# Antibody variants against a Methanosarcinales UPF0033 domain-containing protein

The binder, an antibody Fv, covers a mixed surface of its target, a UPF0033 domain-containing protein from Methanosarcinales: part of a helix, the edges of several strands, and the loops beside them. Greasy and aromatic residues sit there among many charged ones. Everything below, structures and outcomes alike, was computed rather than measured, and whether any of these designs really binds is unknown.

Target sequence: MIEVFGDTLKYHKRPLYFIMECLDARGLTCPIPLFYVKQRIEGMESGSLLEVFADDEKAKKTIPRWCGMHSHEVLEIVELGECFKILIRKS

Starting design, heavy chain then light chain: VH: QVQLQESGAEVMKPGASVKISCKATGYSLTDNVLEWMKQRPGGGLEYIGEIDPKKGEIYYNEKFKGKATFTADTSSNTAYMQLSSLTSEDSAVYYCARVHRADRYWGQGTTLTVSS VL: DIELTQSPATLSVTPGDSVSLSCRASQSVSYYLHWYQQKSHEPPRLLIKYASTRMSGIPSRFSGSGSGTDFTLSINSVETEDFGMYFCGQNQDTPVTFGGGTKLEIK

Folding the sequences together gives this model.
């Protein structure tokens, strides 16, 4: 279950297993959000999804750029008020 | 080889209870979340809920709360689902499924018939 | 609960035809939509996860597309082994829900 911050409340309703593929990087600043994205993706299966929550506007550009360089697909970026979510499919 | 072996078909009377087993081989039951599903003839699948045997955490679909009860015996590597107060609406095939990452690996199914 | 509506209920085709199966969600499920194949007296088999990721061992004639509320499973050049039931399922929100299925049958 994701800890609650603002508009992300709706995500904690997911089944137990699914919630574990979520990375909360809110409150962290560049380069730390990207470092954790790299670390988490390394342990994931190909084709799996990772939800990244962040609020550093620089991460909104650096994470998708890194994903593109490593053939990971950024499926969406969703504004959630005081933060945003990046949805990534691991190549 | 990972396998989930469910207990055999059951014929029950209304009002009874039944306990369906799901024995895991080829992996430890505590390694993954286990899900339970219901499928009535000609119908789609219904999600009953899931258990994380490592953490002891259980989630029930609200529709099945009070109907289904999940347990797990890690020493026998077996999960159980009990269905109570059976009615004809409970007649269905019941599946257990291992959730490994995004994948599901299903047991062969247990057919339950509740005859009035 | 998120309702998944599959259409058509039945597709009658000749081997070699190409088909598309529709799954529509009552609210957005993002990319958390999965496609299953089920044959008589067998458990469902996962074909496509996360809208478009084909599972290992699934022939390339199967493909998935869509996001949000509208999803499609495409089968190019249907083979005789492909006849059976096809279900979509979502795990964006609890409870997990499934569509009513599309039966793919020989004409």
């Amino acid at each position: 279950m994701i800890e609650v911050f603002g508009d992300t409340l709706k995500y904690h309703k997911r089944p137990l297993y699914f919630i574990m593929e979520c990375l909360d990087a809110r409150g962290l600043t560049c380069p730390i959000p990207l470092f954790y994205v790299k670390q988490r993706i390394e342990g994931m299966e190909s084709g799996s999804l990772l939800e990244v929550f962040a609020d550093d506007e620089k991460a909104k550009k650096t994470i998708p750029r890194w994903c593109g360089m490593h053939s990971h697909e950024v499926l969406e970026i969703v504004e959630l008020g005081e933060c945003f979510k990046i949805l990534i499919r691991k190549s | 080889q990972v396998q989930l072996q469910e207990s055999g078909a059951e014929v029950m009377k209304p009002g009874a209870s039944v306990k369906i087993s799901c024995k895991a081989t080829g992996y430890s039951l505590t390694d993954n979340v286990l899900e339970w599903m219901k499928q009535r003839p000609g119908g789609g699948l219904e999600y009953i809920g899931e258990i994380d045997p490592k953490k002891g955490e259980i989630y029930y679909n609200e529709k099945f709360k009070g109907k289904a009860t999940f347990t797990a015996d890690t020493s026998s590597n077996t999960a159980y689902m009990q269905l109570s107060s059976l009615t004809s609406e409970d007649s269905a095939v019941y599946y257990c499924a291992r959730v490994h990452r995004a994948d599901r690996y299903w047991g062969q199914g247990t057919t339950l018939t509740v005859s009035s | 609960d998120i309702e998944l509506t599959q259409s058509p209920a039945t597709l009658s085709v000749t081997p070699g035809d190409s088909v598309s199966l529709s799954c529509r969600a009552s609210q957005s499920v993002s990319y958390y939509l999965h496609w299953y194949q089920q044959k008589s007296h067998e458990p469902p088999r996962l074909l496509i996860k996360y809208a478009s990721t084909r599972m290992s061992g699934i022939p390339s004639r199967f493909s998935g597309s869509g996001s949000g509320t509208d999803f499609t499973l495409s089968i190019n050049s249907v083979e005789t082994e492909d006849f059976g039931m096809y279900f979509c399922g979502q795990n964006q929100d609890t409870p997990v829900t499934f569509g009513g299925g599309t039966k793919l049958e020989i004409k």

Binder residues are numbered sequentially along each chain. In the starting model, the heavy chain sat over target P15, L16 and Y17 and reached target E45. The light chain covered target K13 and R14 with CDR-L3, target L75 and L87 with CDR-L1, and target S48, L49 and R89 with CDR-L2. Each variant changed the running best, which was replaced only when a variant scored above it.

## Light-chain Y50L

This CDR-L2 substitution scored below the running best, so Y50 stayed. Y50 had packed against target S48 and L49, while its backbone hydrogen-bonded to target R89. L50 kept the backbone bond and the L49 contact but lost S48. The smaller, non-aromatic side chain probably covered less of this strand surface.

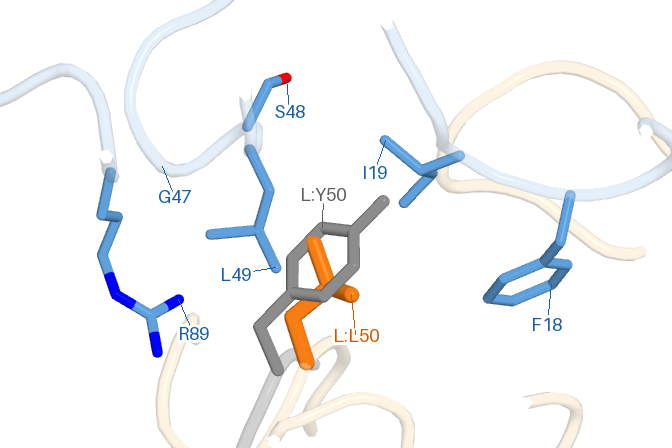
Light-chain Y50L near target S48, L49 and R89, with the old side chain in gray, the new one in orange and target residues in blue. The close-ups each come from a single predicted structure, whose polar contacts are dashed; only those that persist from model to model count as bonds in the text.

## Heavy-chain E50V + light-chain T53Q

Together these CDR-H2 and CDR-L2 substitutions scored far below the running best, and neither was kept. Heavy-chain E50 had packed on target P15 and L16 and hydrogen-bonded to the backbone of L16; light-chain T53 had packed on target G47 and hydrogen-bonded to R89. No dependable placement was predicted for the variant. Valine cannot replace glutamate's hydrogen bond, which may have contributed, but the pair does not show which change did the harm.

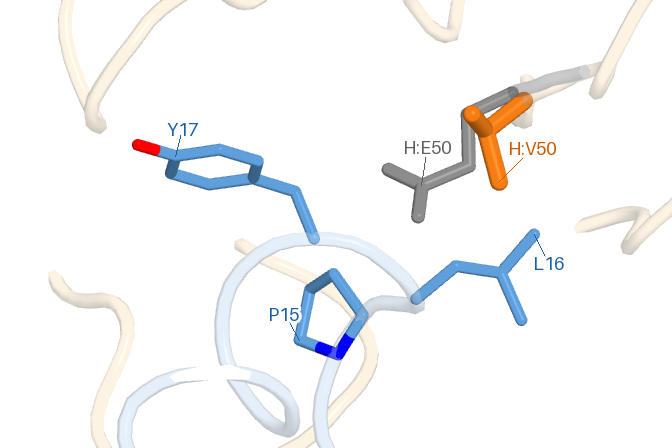
Heavy-chain E50V laid onto the earlier pose, near target P15, L16 and Y17.

## Light-chain Y31R

This CDR-L1 variant scored far below the running best, and Y31 was retained. The tyrosine had packed on target L75 and L87, two greasy strand residues. With arginine, the model gave no trustworthy pose. A likely reason is that a charged side chain is a poor substitute for an aromatic ring against leucines.

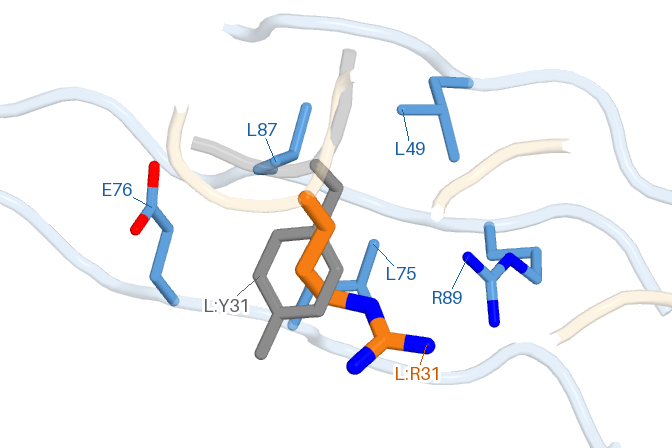
Light-chain Y31R laid onto the earlier pose, near target L75, E76 and L87.

## Light-chain T94M

This CDR-L3 variant scored level with the running best and was not carried forward. T94 had packed on target K13 and shared a backbone-to-backbone hydrogen bond with it. M94 packed on target P15 and F18 instead, the pose shifted, and heavy-chain E50 lost its bond to the L16 backbone. New greasy contacts may have offset those losses.

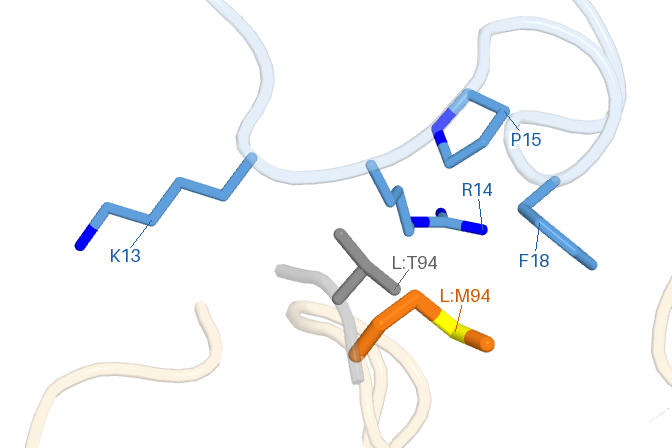
Light-chain T94M near target K13, R14, P15 and F18.

## Heavy-chain S28T + heavy-chain A102S

This pair also scored level with the running best, which stayed unchanged. Position 28, in CDR-H1, had no steady target contact before or after. In CDR-H3, A102 had only grazed target Y17 and E45, and S102 grazed E45 alone. Some neighboring contacts were gained and others lost. Both substitutions were small and lay where little contact was at stake, which fits the flat result.

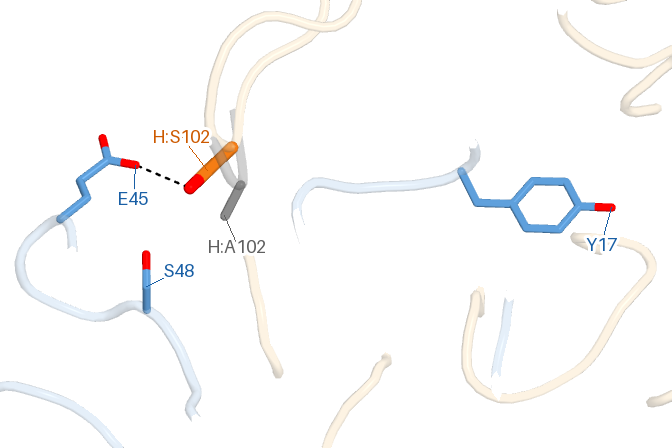
Heavy-chain A102S near target Y17 and E45.

## Heavy-chain R101L

This CDR-H3 variant scored far below the running best, so R101 remained. The arginine had formed a salt bridge with target E45 and packed on it, while its backbone hydrogen-bonded to target Y17. No reliable pose emerged with leucine. Leucine has no charge to pair with the acidic E45, a plausible cause of the large drop.

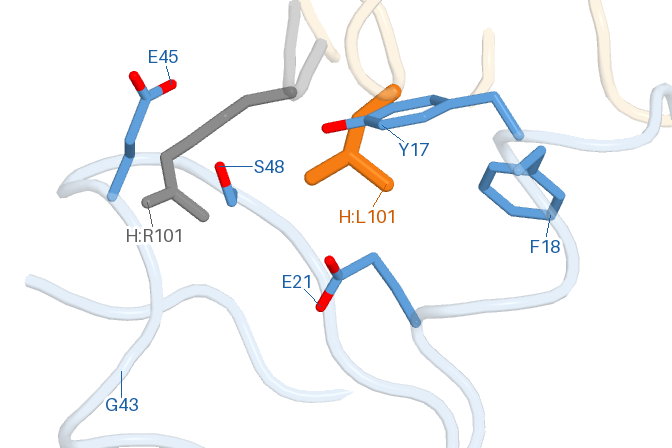
Heavy-chain R101L laid onto the earlier pose, near target Y17, E21 and E45.

## Light-chain D93E

This CDR-L3 variant scored above the running best and replaced it. D93 had made only slight contact with target K13, whereas E93 packed on it. Glutamate keeps the negative charge on a longer side chain, which probably suited the basic lysine better. Elsewhere, heavy-chain V33 and E57 gained packing on target L16.

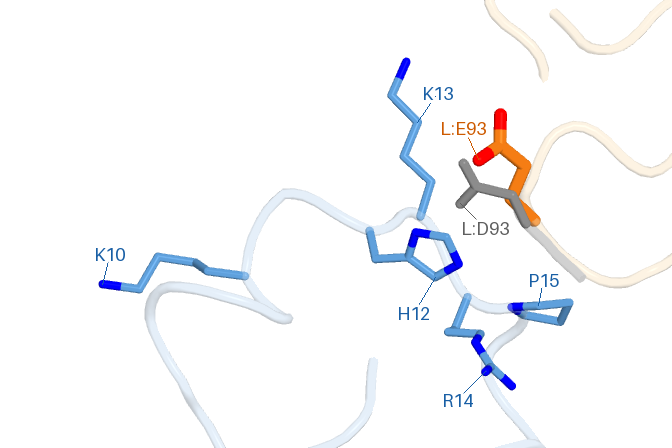
Light-chain D93E near target K13 and R14.

## Light-chain Y31L

Leucine at this CDR-L1 position scored below the running best, and Y31 stayed. Y31 had packed on target L75 and L87; L31 touched L75 and L49 instead. Light-chain S30 lost its hydrogen bond to target E76, although heavy-chain E35 and R101 gained bonds to target Y17 and the M20 backbone. Greasiness alone apparently did not replace the aromatic ring.

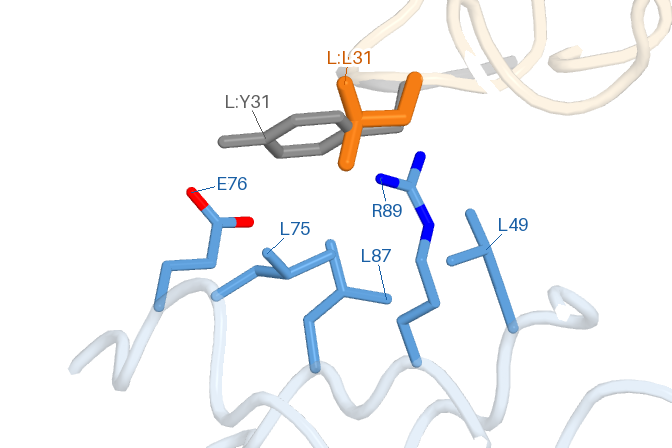
Light-chain Y31L near target L49, L75 and L87.

## Heavy-chain E50D

This CDR-H2 variant scored level with the running best, and E50 was kept. E50 had packed on target P15 and L16 and bonded to the L16 backbone. The shorter D50 gave up those contacts but formed a salt bridge with target R14. Heavy-chain V33 and E57 also lost their packing on L16. Retaining a negative charge near a basic residue may have balanced the losses.

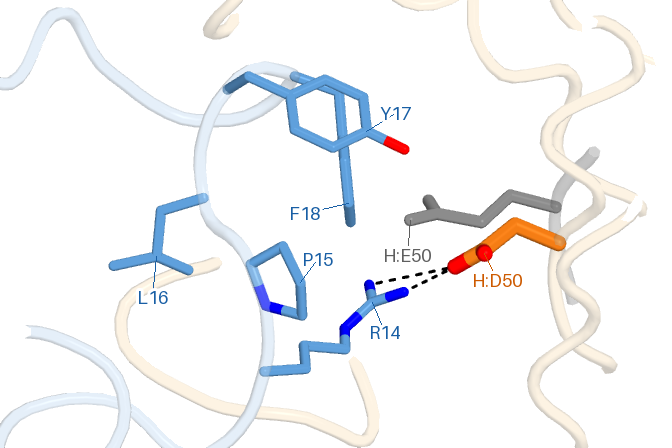
Heavy-chain E50D near target R14, P15 and L16.

## Light-chain Y31H

Histidine scored level with the running best and was not adopted. Like Y31, H31 packed on target L75 and L87. Histidine is also a flat aromatic residue, which probably explains why it was tolerated better than leucine or arginine here.

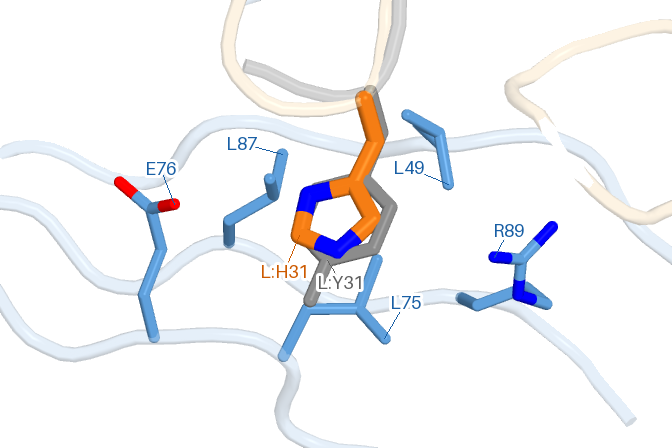
Light-chain Y31H near target L75 and L87.

## Heavy-chain D52S

This CDR-H2 variant scored level with the running best, leaving D52 in place. Both the aspartate and the serine only brushed target L16. With so little contact at stake, losing the charge seemingly mattered little.

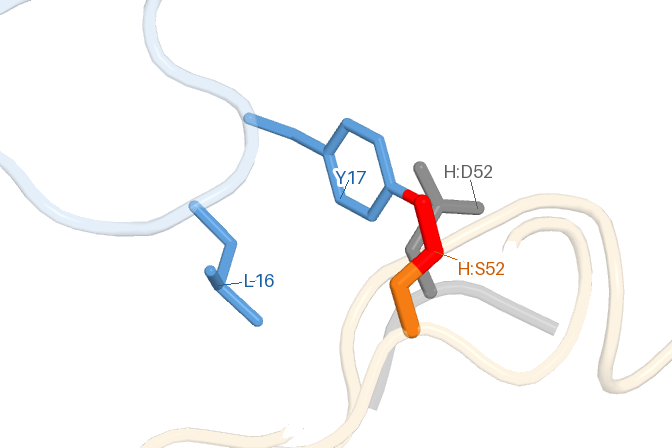
Heavy-chain D52S near target L16 and Y17.

## Light-chain S52E

This CDR-L2 variant scored above the running best and became the new one. S52 had hydrogen-bonded to target R89. E52 formed a salt bridge with R89 and packed on it, though it also came close to target E73, which carries the same charge. The attraction to arginine probably outweighed that repulsion.

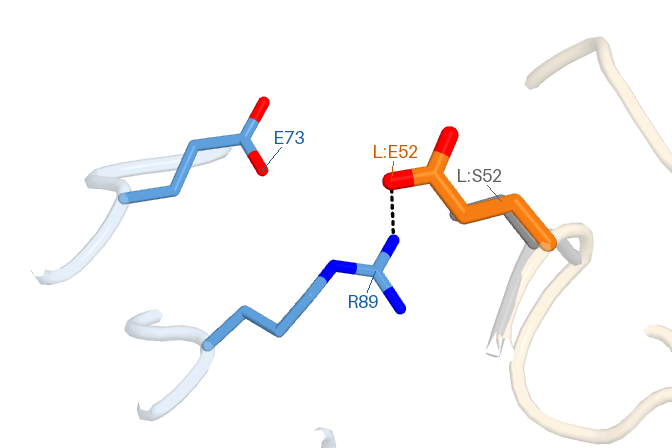
Light-chain S52E near target E73 and R89.

## Heavy-chain K55M + light-chain N91F

This pair scored below the running best and was dropped. Heavy-chain K55, in CDR-H2, had no steady target contact, and neither did M55. Light-chain N91, in CDR-L3, had hydrogen-bonded to target Y17; F91 only grazed Y17 and P15. Heavy-chain R101 also moved its salt bridge from target E21 to E45. Phenylalanine's side chain cannot replace asparagine's hydrogen bond, a possible reason, but the two substitutions were not separated.

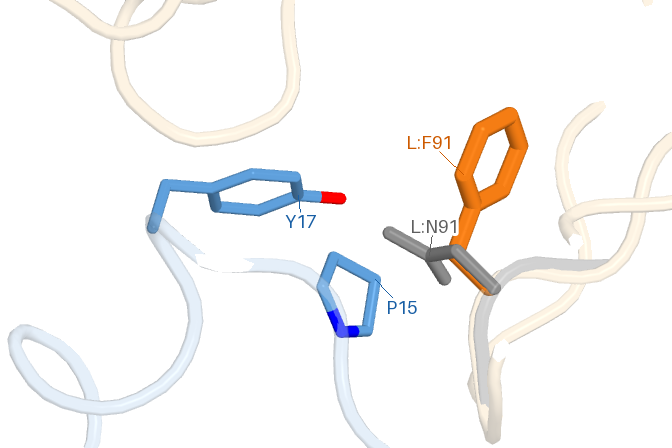
Light-chain N91F near target P15 and Y17.

## Heavy-chain R104Y + light-chain Y50W

Together these scored below the running best, so both original residues stayed. In CDR-H3, R104 had hydrogen-bonded to target Y17, while Y104 hardly met it. In CDR-L2, W50 kept its backbone bond to target R89 and its packing on L49, gained I19 and M20, and lost S48. The pose shifted as well. The lost bond to Y17 may have outweighed tryptophan's added packing, but the pair cannot settle that.

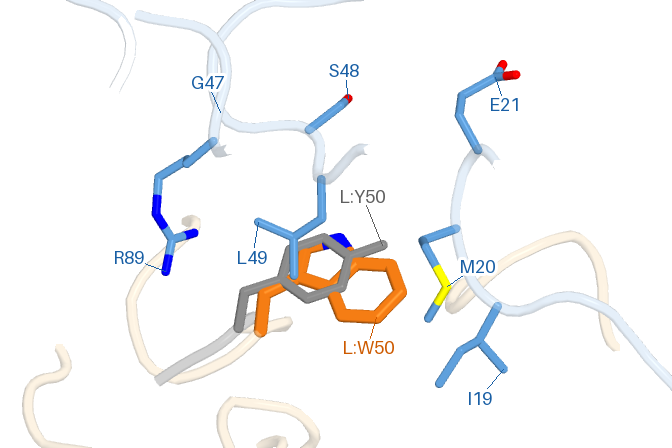
Light-chain Y50W near target I19, M20, L49 and R89.

## Heavy-chain E35G + light-chain Y32W

This pair scored far below the running best, and neither substitution was retained. Heavy-chain E35, in CDR-H1, had only skimmed target Y17, and G35 made no steady contact. Light-chain Y32, in CDR-L1, had packed on target F18, L49 and E51 and hydrogen-bonded to E51. W32 packed on R14, L49 and E51 without that bond. Heavy-chain R104 also lost its bond to target Y17. These losses point the same way as the result, but do not show which substitution was responsible.

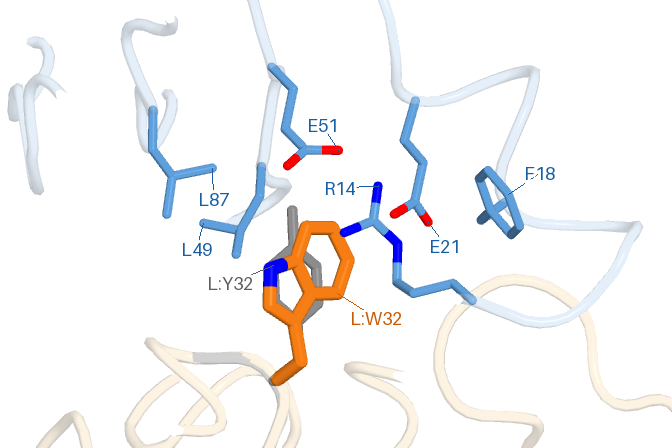
Light-chain Y32W near target R14, F18, L49 and E51.

## Light-chain Q92Y + light-chain T94I

These two CDR-L3 substitutions together scored above the running best and were carried forward. Q92 had bonded to target R14 through both backbone and side chain; Y92 kept the backbone bond and packed on R14. T94 had packed on target P15, and I94 covered K13, R14 and P15 while keeping its backbone bond to K13. The larger side chains probably covered this loop better, though their separate shares are unknown. Heavy-chain R101 lost its salt bridge with target E21.

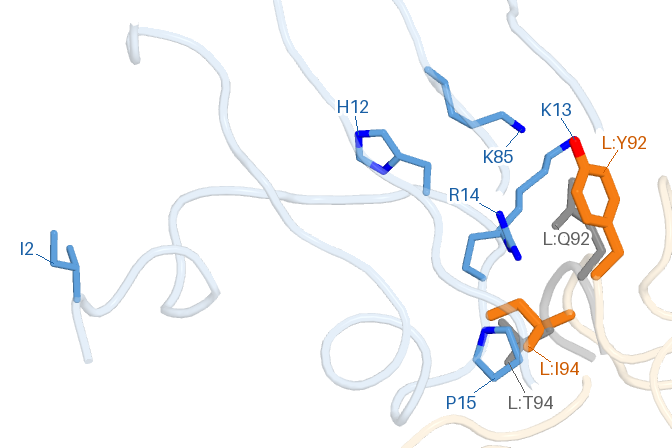
Light-chain Q92Y and T94I near target K13, R14 and P15.

## Light-chain Y31H on the updated design

Tried again in the new background, histidine scored level with the running best, and Y31 stayed. Y31 now packed on target L75, E76 and L87; H31 kept the two leucines but not E76. Preserving an aromatic side chain against the leucines again appeared sufficient.

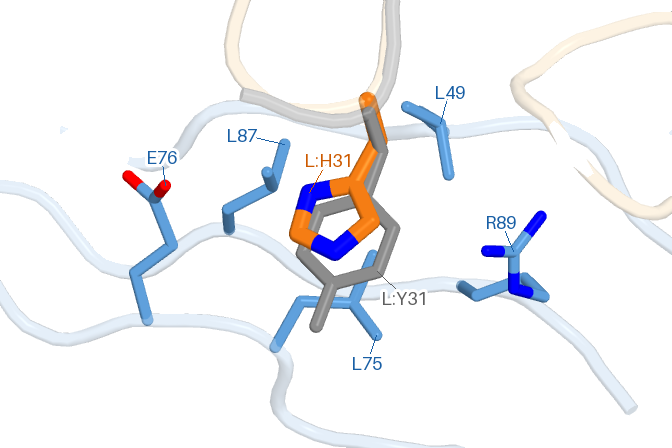
Light-chain Y31H near target L75, E76 and L87 in the updated design.

## The final design

The overall best was the design carrying light-chain S52E, Q92Y, D93E and T94I. It scored far above the starting design, and its predicted interface was confident.

Final design, heavy chain then light chain: VH: QVQLQESGAEVMKPGASVKISCKATGYSLTDNVLEWMKQRPGGGLEYIGEIDPKKGEIYYNEKFKGKATFTADTSSNTAYMQLSSLTSEDSAVYYCARVHRADRYWGQGTTLTVSS VL: DIELTQSPATLSVTPGDSVSLSCRASQSVSYYLHWYQQKSHEPPRLLIKYAETRMSGIPSRFSGSGSGTDFTLSINSVETEDFGMYFCGQNYEIPVTFGGGTKLEIK

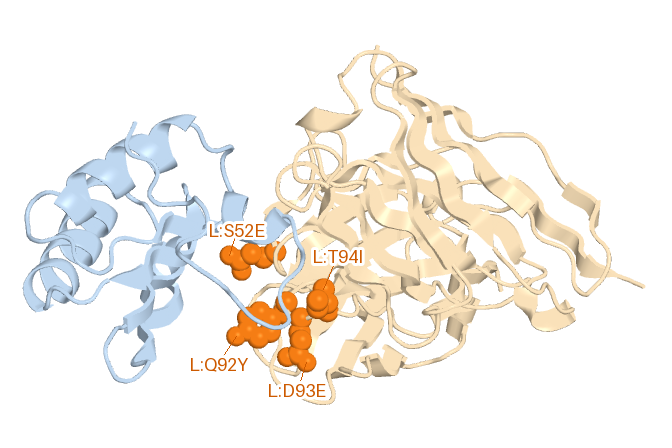
The whole final complex, with the target in pale blue, the binder in pale orange, and light-chain S52E, Q92Y, D93E and T94I as orange spheres.

## What this target wants from a binder

The predictions favor a light chain that meets the basic loop at target K13 and R14 with broad, complementary side chains. Glutamate at light-chain 93 suited K13, and tyrosine at 92 with isoleucine at 94 improved the predicted result as a pair. Methionine at 94, tried alone earlier, brought no gain. At light-chain 52, glutamate was favored for its pairing with target R89, despite nearby E73.

Against target L75 and L87, light-chain 31 needs an aromatic side chain: tyrosine and histidine scored alike, while leucine fell below and arginine far below. Tyrosine is also the safer choice at light-chain 50, beside target S48 and L49. Leucine scored lower there, and tryptophan did so only alongside another substitution.

On the heavy chain, an acidic residue at 50 looks sensible near target R14, P15 and L16. Aspartate matched glutamate, whereas valine appeared only in a pair that scored far lower. R101 should not be swapped for leucine, though its salt bridge moved between target E45 and E21 and was absent from the final model, so its exact role remains unclear.

Polar partners for target Y17 and E51, such as heavy-chain R104 and light-chain N91 and Y32, are worth keeping, with the caution that each was tested only in a pair. Substitutions that barely met the target, such as heavy-chain D52S, changed little.